The binder, an antibody Fv, covered a short helix, the loop following it and a nearby tryptophan on a gamma-glutamylcyclotransferase family protein from unclassified Planctomycetaceae. This surface mixed aromatic rings with arginines and glutamates. All structures and binding outcomes here were computed, and none was tested experimentally.

Target sequence: MTDVESIFVYGSLRTGMPQHSLLAGARFLGETLTLAEFTLFDTGEWPAAITGGKTAITGEVYAVPKDRLVEIDRYERHPSFFRRTQVMLADRRSAWMWIYVAQIQPHWRSLDCGCWQMT

Starting Fv: VH: DVQLVESGGGLVQPGGSRKLSCAASGFTFSDYDMHWVRQAPEMGLEWVAYIDNDGDVKYYGDTVKGRFTISRDNPKNTLFLQMTSLRSEDTAMYYCARTLDEYGGLADAFYYWGQGTSVTVSS VL: NIMLTQSPSSLAVSAGERVTMSCKSTQSLFFYLVGKSLLAWYQQKPGQSPKLLIYWASTRASGVPDRFTGSGSGTDFTLTINSVQPEDLAVYYCHQSLYFWTFGGGTKLEIK

In silico complex, binder last:
Amino acid sequence: MTDVESIFVYGSLRTGMPQHSLLAGARFLGETLTLAEFTLFDTGEWPAAITGGKTAITGEVYAVPKDRLVEIDRYERHPSFFRRTQVMLADRRSAWMWIYVAQIQPHWRSLDCGCWQMT
Amino acid sequence: DVQLVESGGGLVQPGGSRKLSCAASGFTFSDYDMHWVRQAPEMGLEWVAYIDNDGDVKYYGDTVKGRFTISRDNPKNTLFLQMTSLRSEDTAMYYCARTLDEYGGLADAFYYWGQGTSVTVSS
Amino acid sequence: NIMLTQSPSSLAVSAGERVTMSCKSTQSLFFYLVGKSLLAWYQQKPGQSPKLLIYWASTRASGVPDRFTGSGSGTDFTLTINSVQPEDLAVYYCHQSLYFWTFGGGTKLEIK
Repeated sequence: MTDVESIFVYGSLRTGMPQHSLLAGARFLGETLTLAEFTLFDTGEWPAAITGGKTAITGEVYAVPKDRLVEIDRYERHPSFFRRTQVMLADRRSAWMWIYVAQIQPHWRSLDCGCWQMT
Repeated sequence: DVQLVESGGGLVQPGGSRKLSCAASGFTFSDYDMHWVRQAPEMGLEWVAYIDNDGDVKYYGDTVKGRFTISRDNPKNTLFLQMTSLRSEDTAMYYCARTLDEYGGLADAFYYWGQGTSVTVSS
Repeated sequence: NIMLTQSPSSLAVSAGERVTMSCKSTQSLFFYLVGKSLLAWYQQKPGQSPKLLIYWASTRASGVPDRFTGSGSGTDFTLTINSVQPEDLAVYYCHQSLYFWTFGGGTKLEIK
């Protein structure tokens, strides 16, 4: 009825993470995985998921109004740093995910578990 | 040297339309996001509009949303601002601006400014 | 929307004096992708386009004299001119780029 979109968040927007307040009032739709088609990097301060690879990424799904997408896009520097992309999740839902598209740095560590935690 | 030169200003009646241009030189225009910023007479600065390097993503300030359209012609190194339904409060000097990008485009400060073009909306 | 409040709105000082001016944000300007506060300071002399002085709260832009110093973090920021020169007559604006783009109302500096 309203313009509500599903988003998948795997980093600082997750429950208990520093930027979660951007999702204030959004309806939590559960924890799930992406399909196993990504690589997840730990940059030391934040995670970067890129396409290509064999990792399923652990994250959270929220229902948000369309104008919240624009706010998150700006915060993630869409489209030049993170690009909002429609993805299929392991539970067969579709959601928007912010995928890293800028230059990858040599010192970033890959996270084969698909899980990012703040250190 | 980076140069930004605005044109297309002038006198316009309320409810009228005006298209501003900004000619860019001294850098690869299609690699950079661009902005319009305005300043009413004897007033502060107000951000107006943003367009990304490909022209796919656009943002507008609340006071112009729905009335102004930012666009770009990358082959011609030109930025545009199409203004419609003009009001007296749109009277301002209009600047085009580019951010300073040292590491992946995350220094969002406006280092490069044009000289501005003046738009006056009067009955 | 993030609002910026500058104070004072105007001030007058003698050449050689130290000047400070304040910019306060309704929310933190810290940006995790760069580890900096996304606050900038601009100088606008009469009849001229704005000139960038400071970005990332405390980084001087190229060509800016070292008498201009930015400081602060989070929500409270300060521009300091250590020894004001006659050519510093201008309006000074702060600007945030964390969440869209907004400017403060400006601080007018006059030299006695």

Numbering is sequential along each chain. Binder residues are marked HC (heavy chain) or LC (light chain), and unmarked residues belong to the target. At the start, CDR-H2 lay against V70, R74 and P79, while CDR-H3 met F81 and paired with R74 and R77. CDR-L1 reached across to W46, and CDR-L3 ran along the helix. This design was the first incumbent, the best so far.

## Design 1: CDR-H2

Carrying HC K58Q, the binder was predicted to attach about as firmly as the incumbent. Neither lysine nor glutamine made lasting contact, so the charge here probably mattered little. HC V57 picked up H78 and HC Y103 picked up S80, without evident benefit. The incumbent stayed.

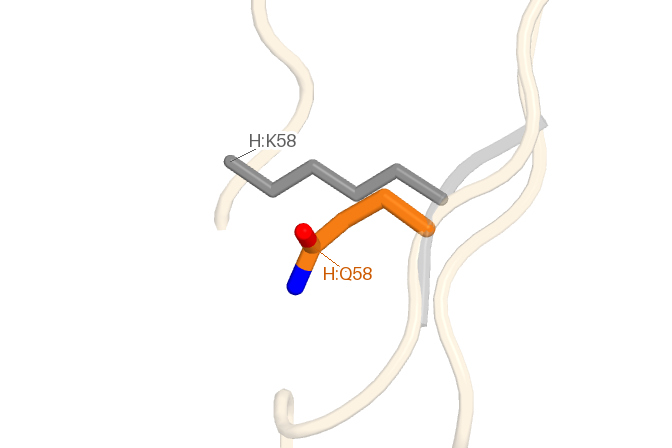
HC K58Q, with no target residue near enough to draw; close-ups show the old side chain in gray, the new in orange and target residues in blue. Each close-up shows one of several predicted models, with close polar atoms joined by dashes; the discussion ignores those that don't recur across predictions.

## Design 2: CDR-H3

The HC L106F variant was expected to bind more weakly than the incumbent. The leucine had rested against F81 in the target loop, and with phenylalanine the complex could not be placed reliably. Two rings might have stacked, but this spot seemingly suited leucine's shape better. The mutation was dropped.

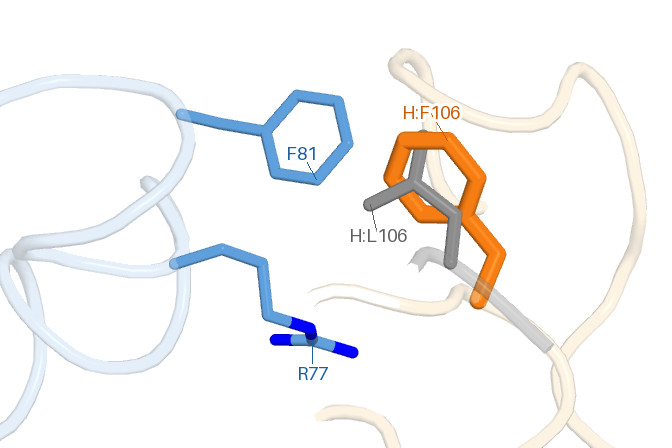
HC L106F with target R77 and F81.

## Design 3: CDR-H2, CDR-H3 and CDR-L1

Upon HC Y59L+L106G and LC L33M, the complex was predicted to form less readily, and its geometry became uncertain. HC Y59 had covered V70 and R74, HC L106 had met F81, and LC L33 had nestled among W46, F81 and F82. Glycine removed a side chain altogether and methionine traded a branched one for a flexible one, plausibly loosening the grip around F81. No single mutation could be blamed, and none was kept.

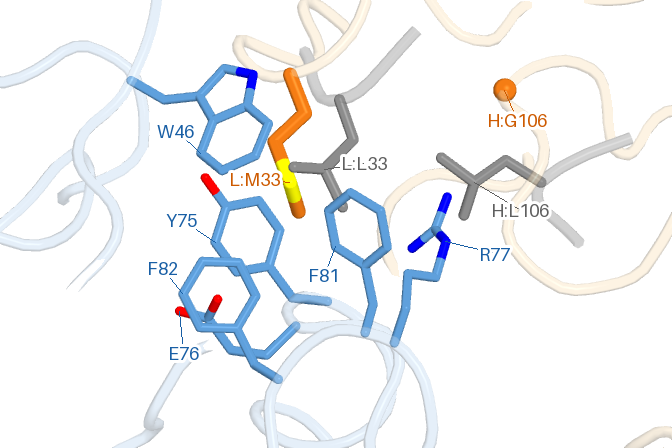
LC L33M and HC L106G among target W46, Y75, F81 and F82.

## Design 4: CDR-H2 and CDR-L1

Following HC V57L+Y59W and LC Y32L, the binder was predicted to bind far less tightly. HC V57 had sat against P79 and HC Y59 against the helix, while LC Y32 had touched W46 and Y75 and hydrogen-bonded to E76. The HC mutations added bulk at existing contacts, and the LC mutation removed a ring and its hydroxyl. Either could have hurt, but no dependable arrangement emerged to show which. The incumbent remained.

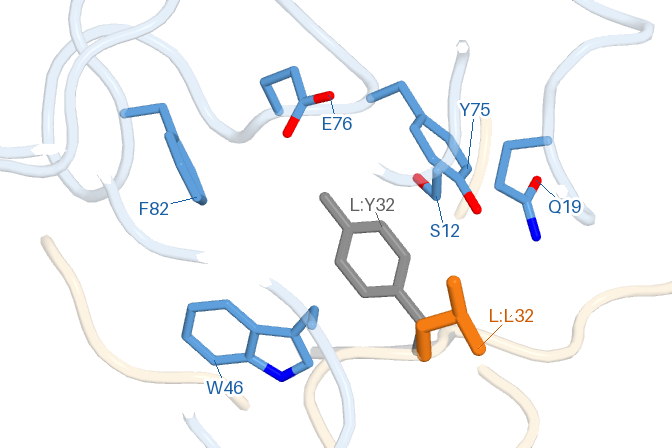
LC Y32L, laid onto the earlier design's pose, with target Q19, W46, Y75 and E76.

## Design 5: CDR-H2 and CDR-H3

With HC Y59N+L106I, the binder was expected to attach less firmly, and its position on the target was unresolved. Asparagine offered little of the flat surface that tyrosine had laid over V70 and R74. Isoleucine stayed hydrophobic but branched closer to the backbone, which may have altered the fit against F81. The effects could not be separated, and both mutations were discarded.

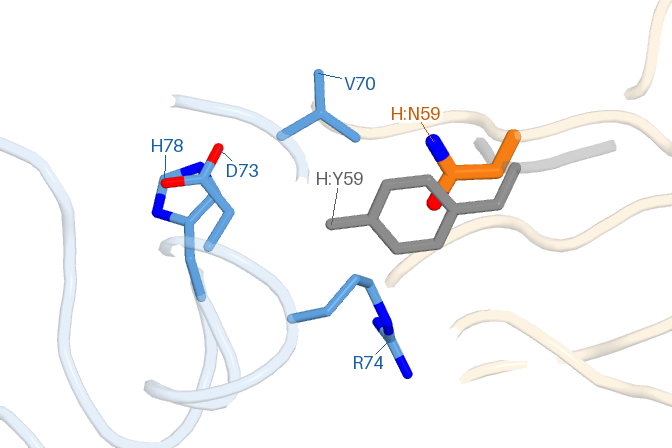
HC Y59N with target V70, D73, R74 and H78.

## Design 6: CDR-H2 and CDR-L3

The variant with HC D52N and LC L98H+Y99L was predicted to bind more tightly than the incumbent. LC H98 kept the contact with Y75, now ring against ring. LC L99 gave up the tyrosine's hydrogen bond to E71 and leaned on Y75, and LC F100 gained V70. Meanwhile HC N52 let go of P79, and HC D108 lost its salt bridge to R77.

Better nonpolar packing along the helix may have outweighed these losses, though no mutation could be credited alone. All three were carried forward in the new incumbent.

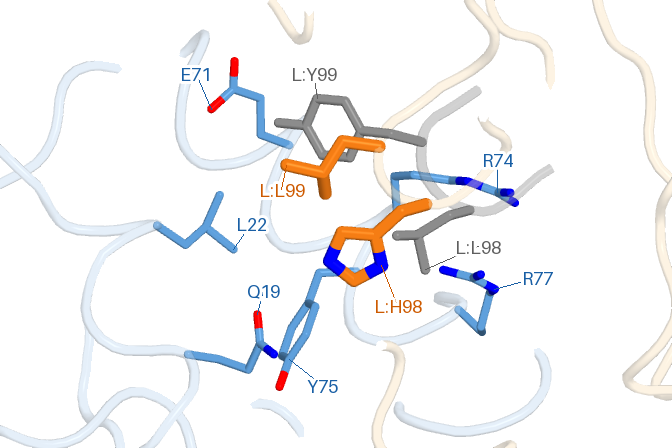
LC L98H+Y99L with target Q19, L22, E71, R74 and Y75.

## Design 7: CDR-H2 and CDR-H3

Upon HC D56S+E102Y, the modelled complex formed more readily. Neither acidic residue had held the target; afterwards the serine just grazed P79 and the tyrosine still made no lasting contact. The contacts therefore did not explain the gain, though shedding negative charge or changing loop conformation might have contributed. This design became the incumbent.

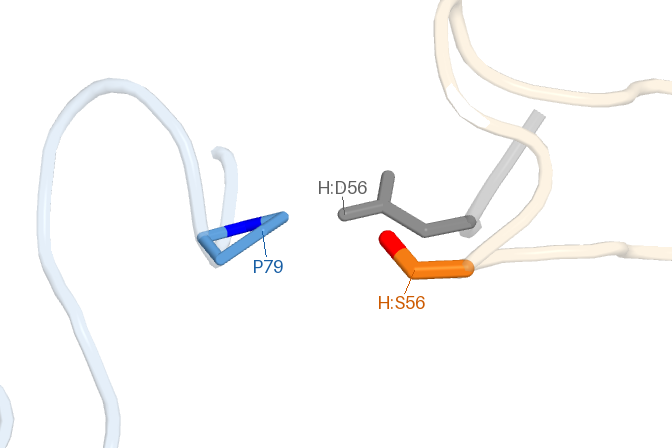
HC D56S beside target P79.

## Design 8: CDR-H3, CDR-L1 and CDR-L3

Following HC D108M and LC F30Y+H98S, the binder was expected to bind far less tightly, and no trustworthy complex emerged. Methionine could not replace the salt bridge from HC D108 to R74, and serine lacked the ring that LC H98 had set against Y75. LC F30 had only brushed Q19. The first two mutations were thus the likelier culprits, although neither was isolated. The incumbent stood.

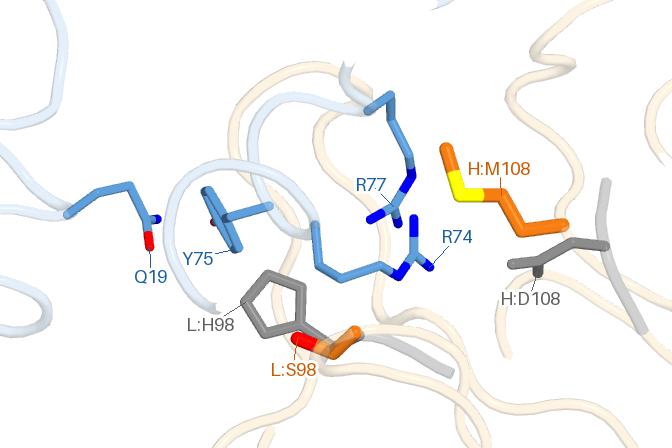
LC H98S and HC D108M with target Q19, R74, Y75 and R77.

## Design 9: CDR-L1

Carrying LC F31W, the binder was predicted to attach less firmly. Phenylalanine had lain against R77; tryptophan kept that contact, added Y75 and hydrogen-bonded to the Y75 backbone. Next door, LC Y32 gave up its packing against Y75 and its hydrogen bond to E76, reaching P18 and M118 instead, while LC L33 gained a backbone hydrogen bond to W46. The contacts alone did not account for the decline, but the large indole may have been awkward to accommodate. It was not retained.

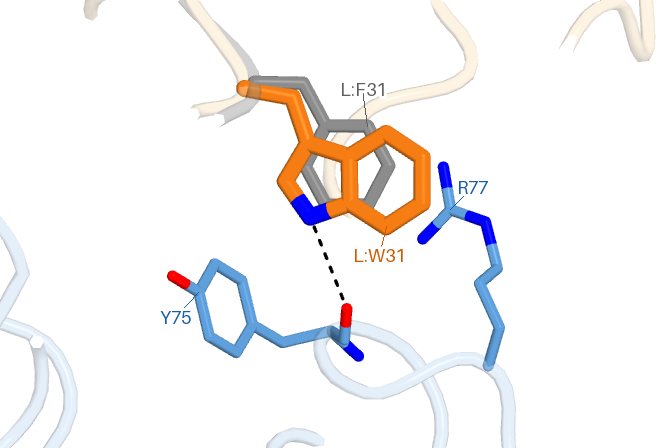
LC F31W with target Y75 and R77.

## Design 10: CDR-L1

The LC F31H variant was expected to bind more tightly than the incumbent. Like tryptophan, histidine touched Y75 and hydrogen-bonded to its backbone, but it no longer leaned on R77. HC D108 regained its salt bridge to R77, while LC S97 lost its backbone hydrogen bond there. LC Y32 shifted toward P18 and Q19, giving up the same contacts as in design 9, so those losses alone probably had not caused that decline.

A compact ring seemed able to supply the hydrogen bond without crowding its neighbours. This single mutation gave the new incumbent.

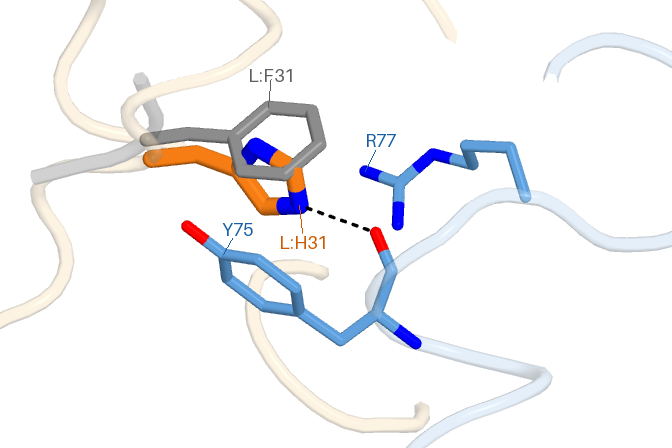
LC F31H with target Y75 and R77.

## Design 11: CDR-L1 and CDR-L3

Upon LC H31Y+F100V, the complex was predicted to form far less readily, with no reliable geometry. Tyrosine lacked the ring nitrogen with which histidine could bond to the Y75 backbone. Valine was probably too short to span V70, E71 and R74 as LC F100 had. Either loss could have been responsible, and the incumbent was kept.

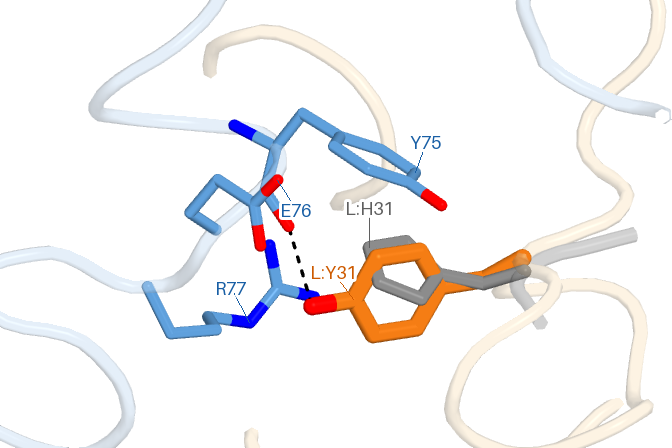
LC H31Y with target Y75, E76 and R77.

## Design 12: CDR-H3 and CDR-L3

Following HC Y103W and LC L99E, the binder was predicted to bind far less tightly. Tryptophan touched S80 just as tyrosine had. LC L99, however, had been lying against E71 and R74, and glutamate put a negative charge close to E71. LC F100 lost E71 and LC Y32 lost a backbone hydrogen bond to Y75, although HC N52 gained P79. Repulsion was the likeliest cause, without clearing the tryptophan. Both mutations were rejected.

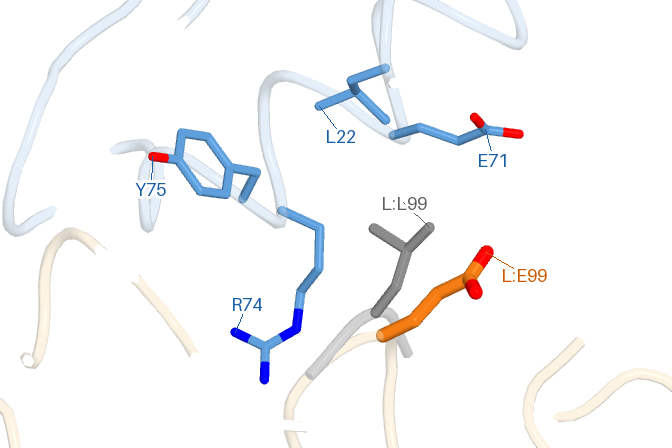
LC L99E with target L22, E71, R74 and Y75.

## Design 13: CDR-H2 and CDR-L1

With HC Y59K and LC L33I, the binder was expected to attach far less firmly, and it could not be positioned with confidence. Lysine replaced a ring with a positive charge near R74. LC L33 had by then been surrounded by W46, Y75, E76, F81 and F82, where even an isomer might have fitted poorly. Their separate effects remained unknown, and the incumbent held.

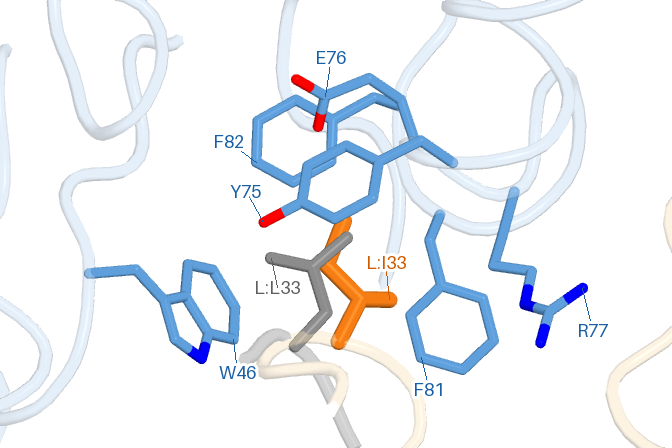
LC L33I among target W46, Y75, E76, F81 and F82.

## Design 14: CDR-L3

The LC L99S variant was predicted to bind about as tightly as the incumbent. Serine lost the leucine's contacts with E71 and R74, while LC L33 gained a backbone hydrogen bond to W46. The leucine's packing thus appeared dispensable, suggesting that any harm from glutamate in design 12 came from its charge. The incumbent was unchanged.

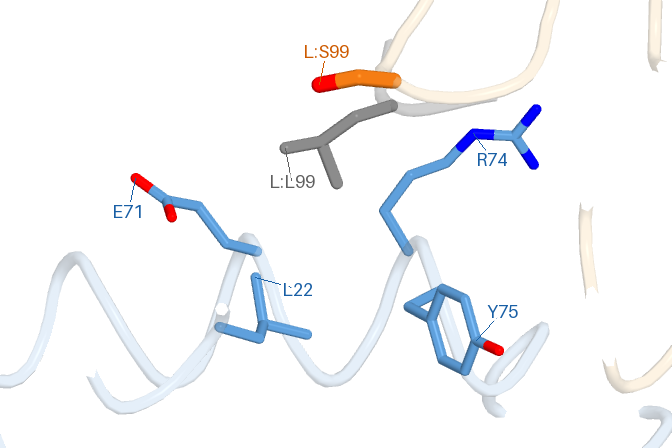
LC L99S with target L22, E71, R74 and Y75.

## Design 15: CDR-L3

Upon LC L99Y+F100T+W101F, the modelled complex formed less readily. The restored tyrosine reached L22, E71 and Y75, and LC F101 still met R74, but LC T100 lost V70 and only skimmed E71 and R74. LC H98 gained a hydrogen bond to Q19, while LC Y32 lost its backbone bond to Y75. Thinner coverage of the helix was a plausible cause, though untested alone. None of these mutations was kept.

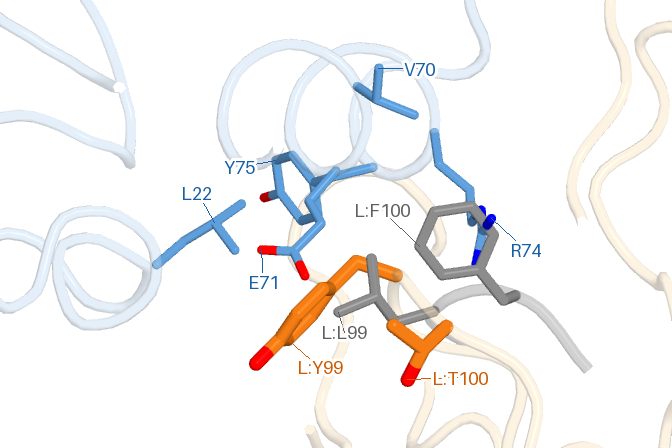
LC L99Y+F100T with target L22, V70, E71, R74 and Y75.

## Design 16: CDR-H3 and CDR-L3

Following HC Y103H+G104P and LC F100G, the binder was expected to bind far less tightly, and no credible arrangement was found. HC Y103 had touched S80, and HC G104 had lain lightly against S80 and F81, where proline would have constrained the backbone. Glycine removed the LC F100 ring from V70, E71 and R74. Any of these could have contributed, and the incumbent stayed.

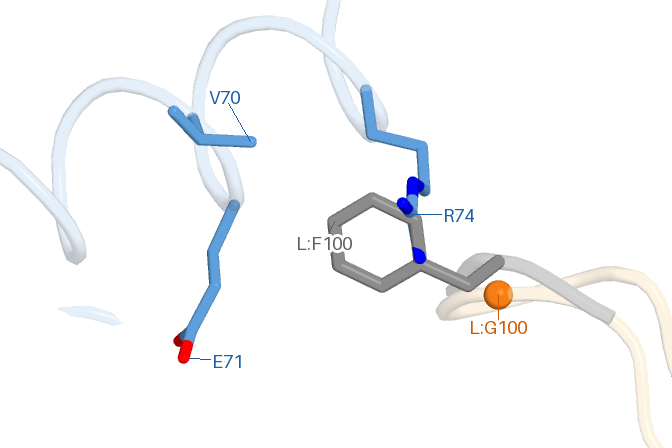
LC F100G with target V70, E71 and R74.

## What this target wanted

The best overall was design 10, carrying HC D52N+D56S+E102Y and LC F31H+L98H+Y99L. It was predicted to bind far better than the starting Fv, with moderate confidence in the modelled interface.

Final Fv: VH: DVQLVESGGGLVQPGGSRKLSCAASGFTFSDYDMHWVRQAPEMGLEWVAYINNDGSVKYYGDTVKGRFTISRDNPKNTLFLQMTSLRSEDTAMYYCARTLDYYGGLADAFYYWGQGTSVTVSS VL: NIMLTQSPSSLAVSAGERVTMSCKSTQSLFHYLVGKSLLAWYQQKPGQSPKLLIYWASTRASGVPDRFTGSGSGTDFTLTINSVQPEDLAVYYCHQSHLFWTFGGGTKLEIK

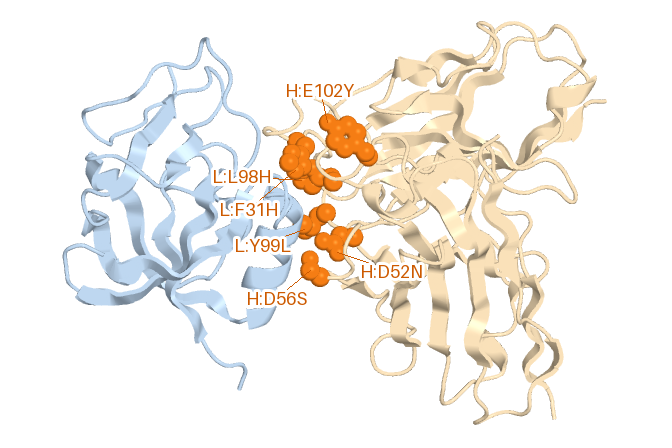
The final complex, with the target in pale blue, the binder in pale orange and the mutated side chains as orange spheres.

The predictions favored aromatic cover over the helix, with HC Y59 and LC F100 on V70 and R74, and LC W101 also on R74. They favored an acid at HC 108 for R74 and R77, histidines at LC 31 and LC 98 against Y75, and LC Y32 reaching toward P18 and Q19. Leucines at LC 33 and HC 106 suited the aromatic patch around F81. The evidence was cleanest for LC H31 and HC L106, which were tested by single mutations; the rest leaned on combinations and modelled contacts.

HC 58 tolerated glutamine and LC 99 tolerated serine, and neutral residues at HC 52, 56 and 102 accompanied the predicted gains. The predictions argued against tryptophan at LC 31, phenylalanine at HC 106 and, less directly, a negative charge beside E71 or stripping the rings from the helix.